The target is a DUF3261 domain-containing protein from Methylococcaceae, and the binder is a 65-residue minibinder.

Target sequence: MAGLHVVRRGLPAALAAILIAACTPPPPTAALPALAAPQGPTRHVLQLVAASWPGGNASLLCVLELNAERIALAGTSKDGLSLFNLSYDGEYLVLDKNPLLPDTVDPRAIVADMQLIYWPAAALQDRLPPGWHLQTGATRRELFQGEEKIAEIVYLSSEADWPRHAELANLRYGYRLSIDTLSYELVSE

Starting binder sequence: HESRRERRRERRERLEKLLREIREGFEKLMELLENGDDGDEEEIEKLIKRLRKLSRDIFKVLREQ

Predicted starting complex, target first:
């Protein structure tokens, strides 16, 4: 029973990718990029995420820990109706959420978007299946499957280690994310 | 087993409490930012420091499991 992708109508709460995907399922035979491994020194990030899609919008406050062993993310919506946490160790991905967050939320999409925005381009390119490619510039990234543009990311400024503002448009599923980093810390161990 | 279930419940309750505190801080931060008062810069900085401390507690809980 592979029930990680549940199609349901839900609250316009937090994670637009899954709600939109439930309404317009992707082609069944397309290969999908694998998630990249956790990587890098321990970093702690506090973020405001504004998600928007044709049926609504949501704002989240997210706290994120990244290191070479795992990705740990916890978040809450502005209205307090959605609470979740997520952990990915490179092999197993676990989402824990309160019942008000729709079952249609796909934690792989959360990790995939975060990695597309923040992982080094080379690490992402190593995971692309045949026919997919990533175009990168100083202030943007574009993900393609063949001639179809799947997603586009725009950074406020030329990239350093961590952009303060990033905007992602997922063109295949019709949602947008605007992410403002309120705090970024490189943690000394 | 019963002890694993109890530990998961305790972990979830701790995370929920911390996330409620984060949300309360988030609401206050958004109010300060919407008002746009220059005198609020010190309060905003203190609030961000508090949110950082709460987030470290969250990460500790997530690591212990």
């Amino acid at each position: 029973m592979a029930g990680l992708h549940v199609v349901r109508r839900g609250l316009p709460a937090a994670l637009a990718a899954i709600l939109i995907a439930a309404c317009t399922p992707p082609p069944p035979t397309a290969a999908l990029p694998a998630l990249a491994a956790p990587q890098g020194p321990t970093r702690h990030v506090l973020q405001l995420v504004a998600a928007s899609w044709p049926g609504g919008n949501a704002s989240l406050l997210c706290v994120l820990e990244l290191n070479a062993e795992r990705i740990a993310l916890a978040g809450t919506s502005k209205d307090g109706l959605s609470l979740f946490n997520l952990s990915y160790d490179g092999e197993y991905l676990v989402l824990d959420k309160n019942p008000l967050l729709p079952d249609t939320v796909d934690p792989r999409a959360i990790v995939a978007d975060m990695q597309l925005i923040y992982w080094p381009a080379a690490a992402l390119q190593d995971r692309l299946p045949p026919g997919w490619h990533l175009q990168t510039g100083a202030t943007r990234r574009e993900l393609f499957q063949g001639e179809e543009k799947i997603a586009e990311i725009v950074y406020l400024s030329s990239e350093a280690d961590w952009p303060r503002h990033a905007e992602l448009a997922n063109l295949r599923y019709g949602y947008r994310l605007s992410i403002d980093t309120l705090s970024y810390e490189l943690v000394s161990e | 087993h019963e002890s694993r279930r109890e530990r998961r419940r305790e972990r979830r309750e701790r995370l929920e409490k911390l996330l409620r505190e984060i949300r309360e801080g988030f609401e206050k931060l958004m109010e300060l930012l919407e008002n746009g008062d220059d005198g609020d810069e010190e309060e905003i900085e203190k609030l961000i420091k508090r949110l950082r401390k709460l987030s470290r507690d969250i990460f500790k809980v997530l690591r212990e499991q």

Every structure and every effect on binding described here was computed from models, and none of it has been tested in the lab.

## Round 1: E27V

This change replaced the binder's E27, on helix 1, with valine. Once it was made, the interaction with the target was predicted to be strengthened relative to the starting design. E27 had made only slight contact with the target's K78, a loop residue. Opposite charges might have been expected to help there, but the glutamate was not making a salt bridge. V27 settled against K78 instead, and the neighboring F26 picked up contacts with the target's S59, L60 and S77. In exchange, I22 lost its packing against L61, and R23 lost its packing against G80. A plausible reading is that a small nonpolar side chain used this spot better than a charge with no firm partner. E27V was carried forward and became the current lead.

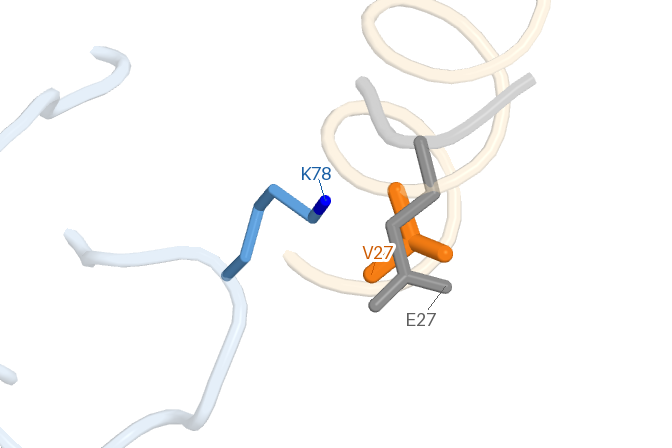
Close-up of E27V, with the old side chain in gray, the new one in orange and the target's K78 in blue. In every panel, a dashed line is a polar contact in that particular model; the text counts only contacts that most of the models share.

## Round 2: I22S

Here the binder's I22, also on helix 1, became serine. Following I22S, the complex with the target was predicted to be far less stable than the current lead. I22 had been in light contact with three target strand residues, L61, V63 and T76. S22 kept only a faint touch on L61. Nearby, R23 exchanged its packing on K78 for packing on G80. Serine is smaller and more polar than isoleucine, so it probably left the nonpolar L61 and V63 poorly covered. The change was dropped, and the E27V design stayed in the lead.

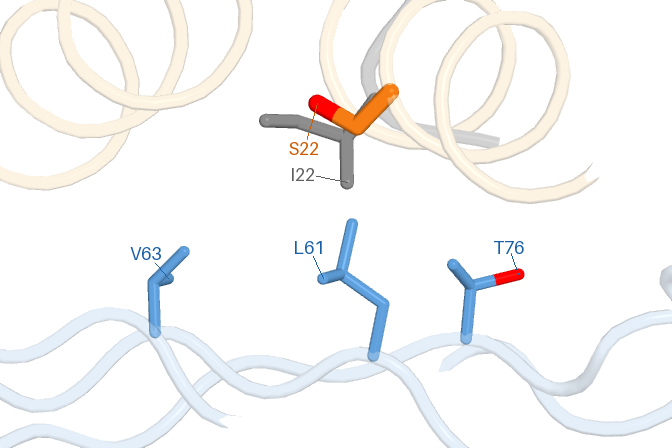
Close-up of I22S, with the target's L61, V63 and T76.

## Round 3: I22L and R52M

This round made two changes to the binder at once: I22L on helix 1 and R52M on helix 2. The double variant's engagement with the target likely intensified compared with the current lead. L22 packed firmly against L61, V63 and T76, the same three residues that isoleucine had only brushed. At position 52, the arginine had formed a hydrogen bond to the target's S183. M52 gave that up and lay against H44, L46 and S183. R23 also gained packing on G80. Both changes put more nonpolar surface against the target, which may explain the gain, but they were made together and their shares cannot be separated. Both were kept, so the current lead now carried V27, L22 and M52.

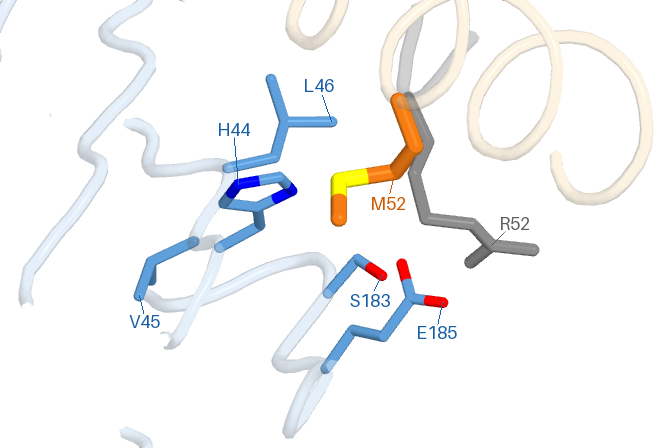
Close-up of R52M, with the target's H44, V45, L46, S183 and E185.

## Round 4: E34L and F59P

The next pair was E34L, near the end of helix 1, and F59P, in helix 2. Once both were made, the interaction with the target was predicted to be severely undermined. In the current lead, E34 made slight contact with K78, while F59 was a major contact, covering the target's H44, V63, L64 and E65. In the variant, the model could not place either new side chain against the target with confidence. Proline tends to disrupt helices and lacks phenylalanine's broad aromatic ring, so F59P is the likelier culprit, though the pairing leaves that unproven. Neither change was kept.

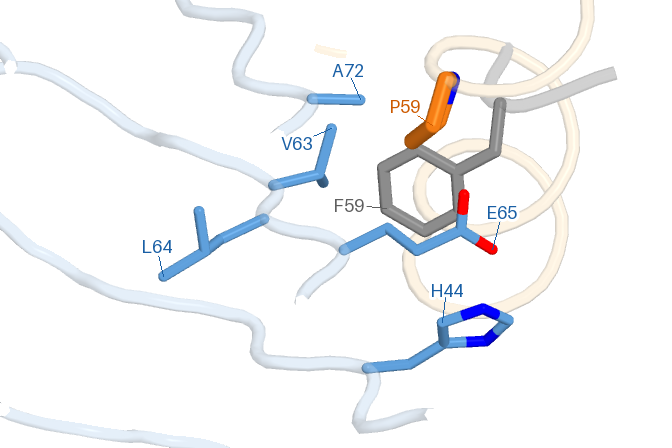
Close-up of F59P, with the variant laid onto the earlier design's pose and the target's H44, V63, L64, E65 and A72 shown.

## Round 5: L19M and R23G

Two helix 1 positions changed together in this round, L19 to methionine and R23 to glycine. Following L19M and R23G, the complex with the target was predicted to be about as stable as the current lead. L19 had rested on the target's L83, whereas M19 reached A74 and S82. R23 had packed on T76, K78 and G80, with its side chain hydrogen-bonded to the backbone of K78. G23, with no side chain beyond a hydrogen, kept only light contact with T76 and G80. V27 moved its packing from K78 to D79, and R56 gained contact with H44. The new contacts may have offset the lost ones, but the pair does not show what each change did alone. The current lead stayed as it was.

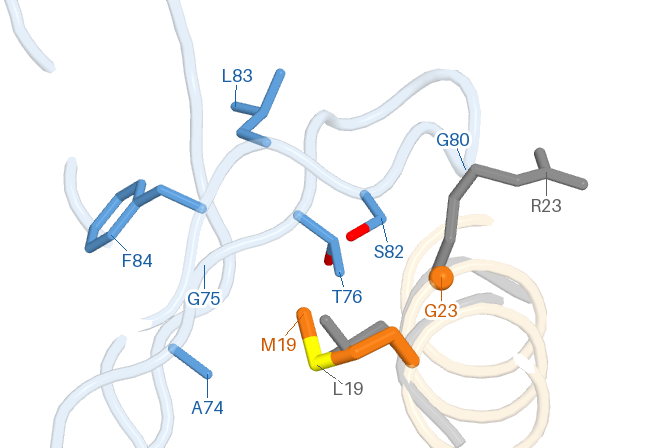
Close-up of L19M and R23G, with the target's A74, G75, T76, G80, S82, L83 and F84.

## Round 6: S55A

This change turned the binder's S55, on helix 2, into alanine. The S55A variant's engagement with the target likely remained steady. Serine had packed against the target's V63, and alanine did the same. The two side chains are close in size, and the serine had no hydrogen bond to the target to lose, which fits the flat result. With no predicted gain, S55 was retained.

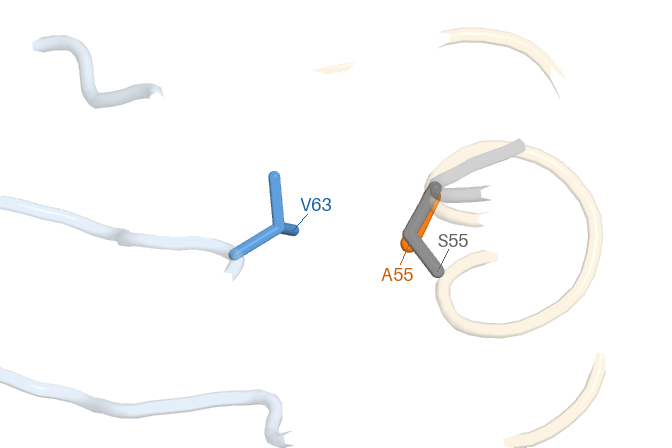
Close-up of S55A, with the target's V63.

## Round 7: R56N

On helix 2, the binder's R56 was swapped for asparagine. Once R56N was made, the interaction with the target was predicted to be preserved, at about the level of the current lead. R56 had formed a salt bridge with the target's E185. N56 is uncharged and shorter, and it formed a hydrogen bond to H44 instead. One polar contact seems to have stood in for another. R56 stayed in the lead design.

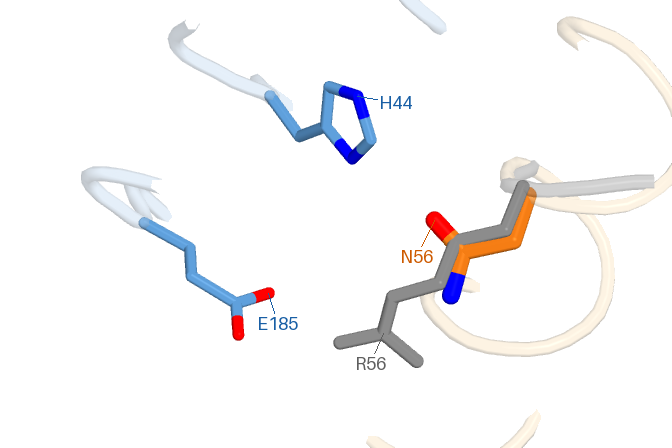
Close-up of R56N, with the target's H44 and E185.

## Round 8: Q65K

Q65, the binder's last residue, sits in a loop after helix 2, and here it became lysine. Following Q65K, the complex with the target was predicted to be about equally stable. Glutamine had only grazed the target's N85 and S87, and lysine held no lasting contact with the target at all. So little was at stake at this chain end that the exchange probably had little to disturb. The change was not carried forward.

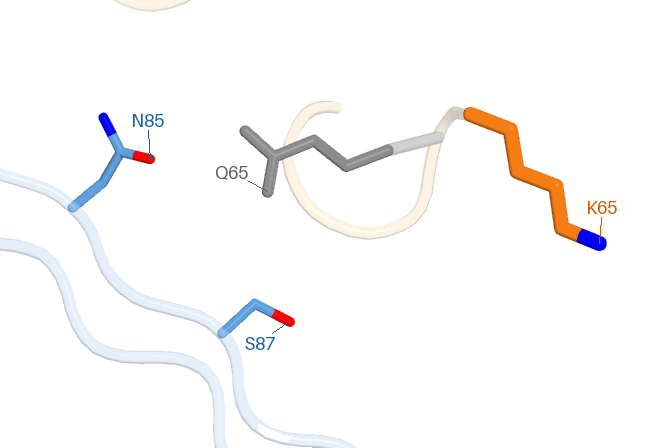
Close-up of Q65K, with the target's N85 and S87.

## Round 9: R63N

This change replaced R63, near the end of helix 2, with asparagine. The R63N variant's engagement with the target likely remained steady. R63 had made a salt bridge with the target's E65, and N63 kept hold of the same residue through a hydrogen bond. Keeping a polar partner for E65 may have been enough, even without the positive charge. R63 was kept in the current lead.

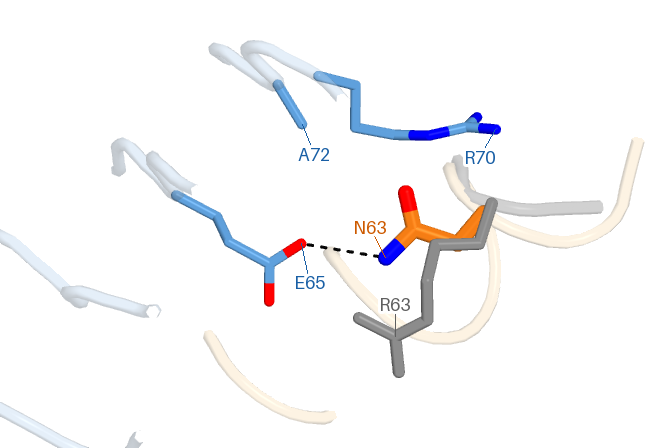
Close-up of R63N, with the target's E65, R70 and A72.

## Round 10: R56H

Position 56 came up again, this time with histidine in place of arginine. Once R56H was made, the interaction with the target was predicted to be preserved, again at about the level of the current lead. H56 formed hydrogen bonds to both H44 and E185 and also packed on H44, where R56 had relied on its salt bridge with E185. Taken with R56N, this suggests that the position accepts several polar side chains and does not depend on a full positive charge. The lead was unchanged.

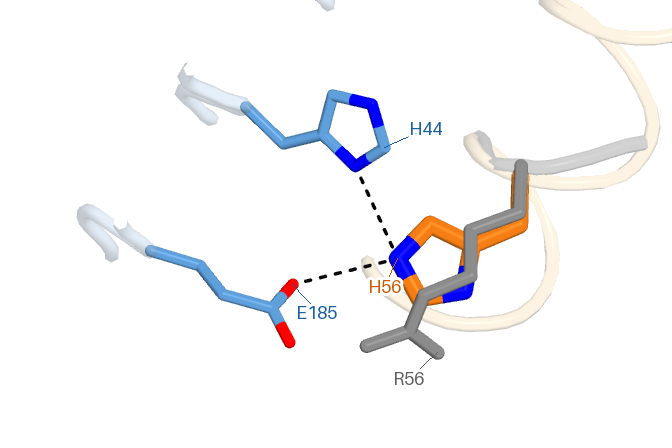
Close-up of R56H, with the target's H44 and E185.

## Round 11: M52L and L62V

Two helix 2 changes were combined here, M52L and L62V. Following them, the complex with the target was predicted to be less stable than the current lead. L52 still packed on L46 and S183 but lost H44. At position 62, leucine had packed on N85, while the smaller valine only skimmed R70, N85 and S87. The neighbors shifted too: I58 lost V63, and F59 left H44 and gained A72 and L73, while R56 gained H44. Looser packing along helix 2 may account for the drop, but the two changes cannot be told apart. M52 and L62 both stayed.

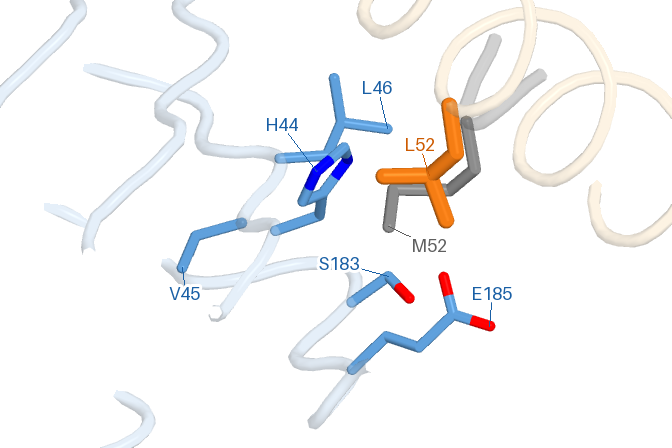
Close-up of M52L, with the target's H44, V45, L46, S183 and E185.

## Round 12: M30V

M30, on helix 1, was changed to valine. The M30V variant's engagement with the target likely remained steady. Methionine had packed on the target's L48 and K78, and the shorter valine kept K78 but lost L48. That contact with L48 apparently contributed little, perhaps because F26 also covers the same residue. The current lead kept M30.

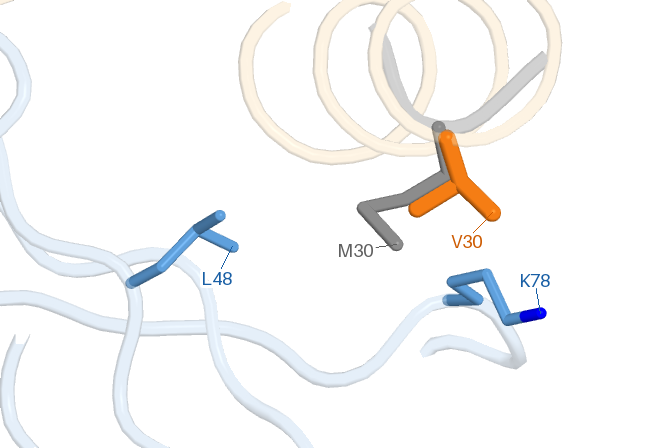
Close-up of M30V, with the target's L48 and K78.

## Round 13: F26E

In this round, the binder's F26, on helix 1, became glutamate. Once F26E was made, the interaction with the target was predicted to be severely undermined. F26 had the widest reach of any binder residue, packing on L48, S59, L60, L61, T76, S77 and K78. The model found no dependable position for E26 against the target. Putting a negative charge where an aromatic ring had covered several leucines is a likely reason, and the nearby K78 did not rescue it. F26 was kept.

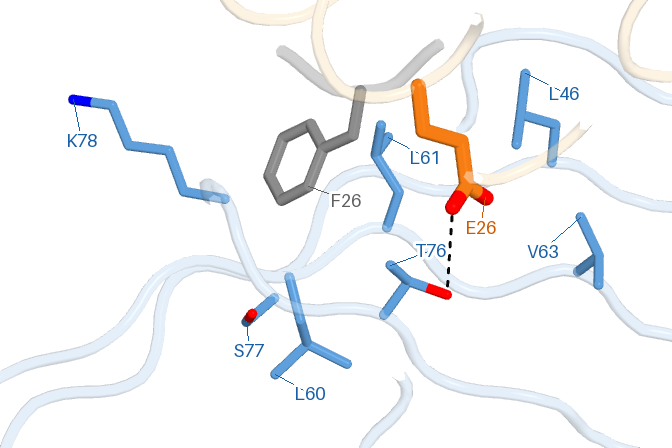
Close-up of F26E, with the target's L46, L60, L61, V63, T76, S77 and K78.

## Round 14: L22A and V27A

Two helix 1 residues were cut back to alanine together, L22 and V27. Following L22A and V27A, the complex with the target was predicted to be far less stable. A22 kept only light contact with L61 and T76 and lost V63. A27 still packed on K78. Elsewhere, R23 lost its hydrogen bond to the backbone of K78, while F59 gained contact with A72. The loss of side-chain bulk at position 22 is a plausible main cause, in line with the I22S result, but this pair alone cannot prove it. Both changes were dropped.

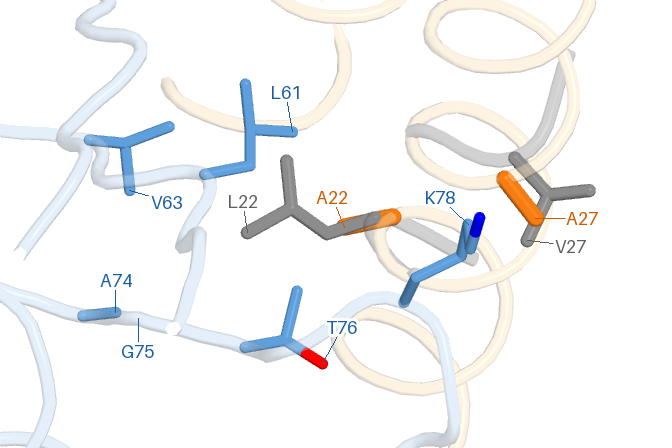
Close-up of L22A and V27A, with the target's L61, V63, A74, G75, T76 and K78.

## Round 15: I48V

The last change turned I48, on helix 2, into valine. The I48V variant's engagement with the target likely remained steady. Isoleucine had packed on the target's L46, and valine kept that contact and added L182. Over on helix 1, R12 lost its salt bridge with D96. Valine is a similar nonpolar side chain, only slightly smaller, which fits the even result. I48 stayed.

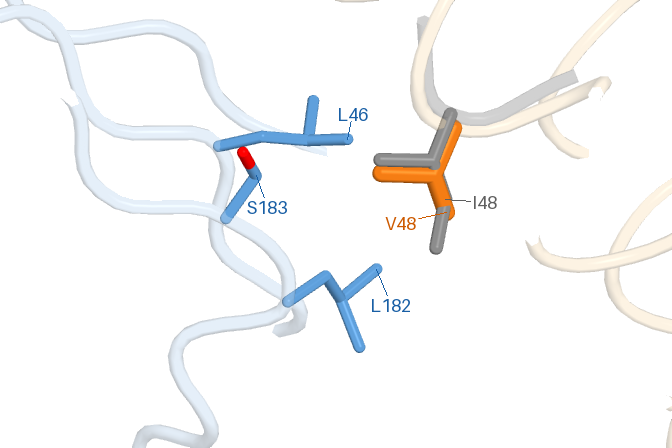
Close-up of I48V, with the target's L46, L182 and S183.

The overall best was therefore the design from round 3, which carries E27V, I22L and R52M. It was predicted to bind far better than the starting design.

Final binder sequence: HESRRERRRERRERLEKLLRELREGFVKLMELLENGDDGDEEEIEKLIKRLMKLSRDIFKVLREQ

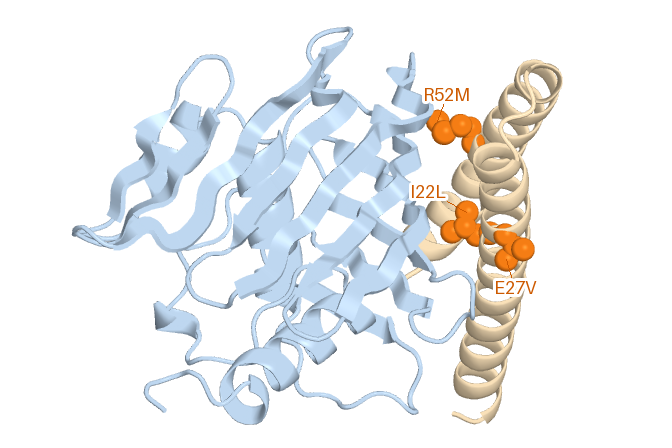
The whole final complex, with the target in pale blue, the binder in pale orange and the side chains that differ from the start as orange spheres.

## What this target wants from a binder

The predictions favor a binder that lays two helices with nonpolar faces across the target's strands. On helix 1, position 26 calls for a large aromatic side chain, and a negative charge there should be avoided. Position 22 favors a bulky nonpolar residue such as leucine to cover L61, V63 and T76. Serine was predicted to be very costly there, and alanine probably is too, though it was tried only alongside V27A. Valine suits position 27, beside K78, better than glutamate.

On helix 2, F59 makes broad contact with H44, V63, L64 and E65, and proline is best avoided there, although it was tested only together with E34L. Methionine at position 52 looks favorable against H44, L46 and S183, but both tests of that position came with a second change.

Other positions look more forgiving. Positions 56 and 63 accepted uncharged polar residues facing E185, H44 or E65, and positions 30, 48 and 55 tolerated smaller or similar nonpolar ones. Position 65 seems to matter little. For this target, the predictions favor protecting the nonpolar core first and treating the polar edge as room to vary.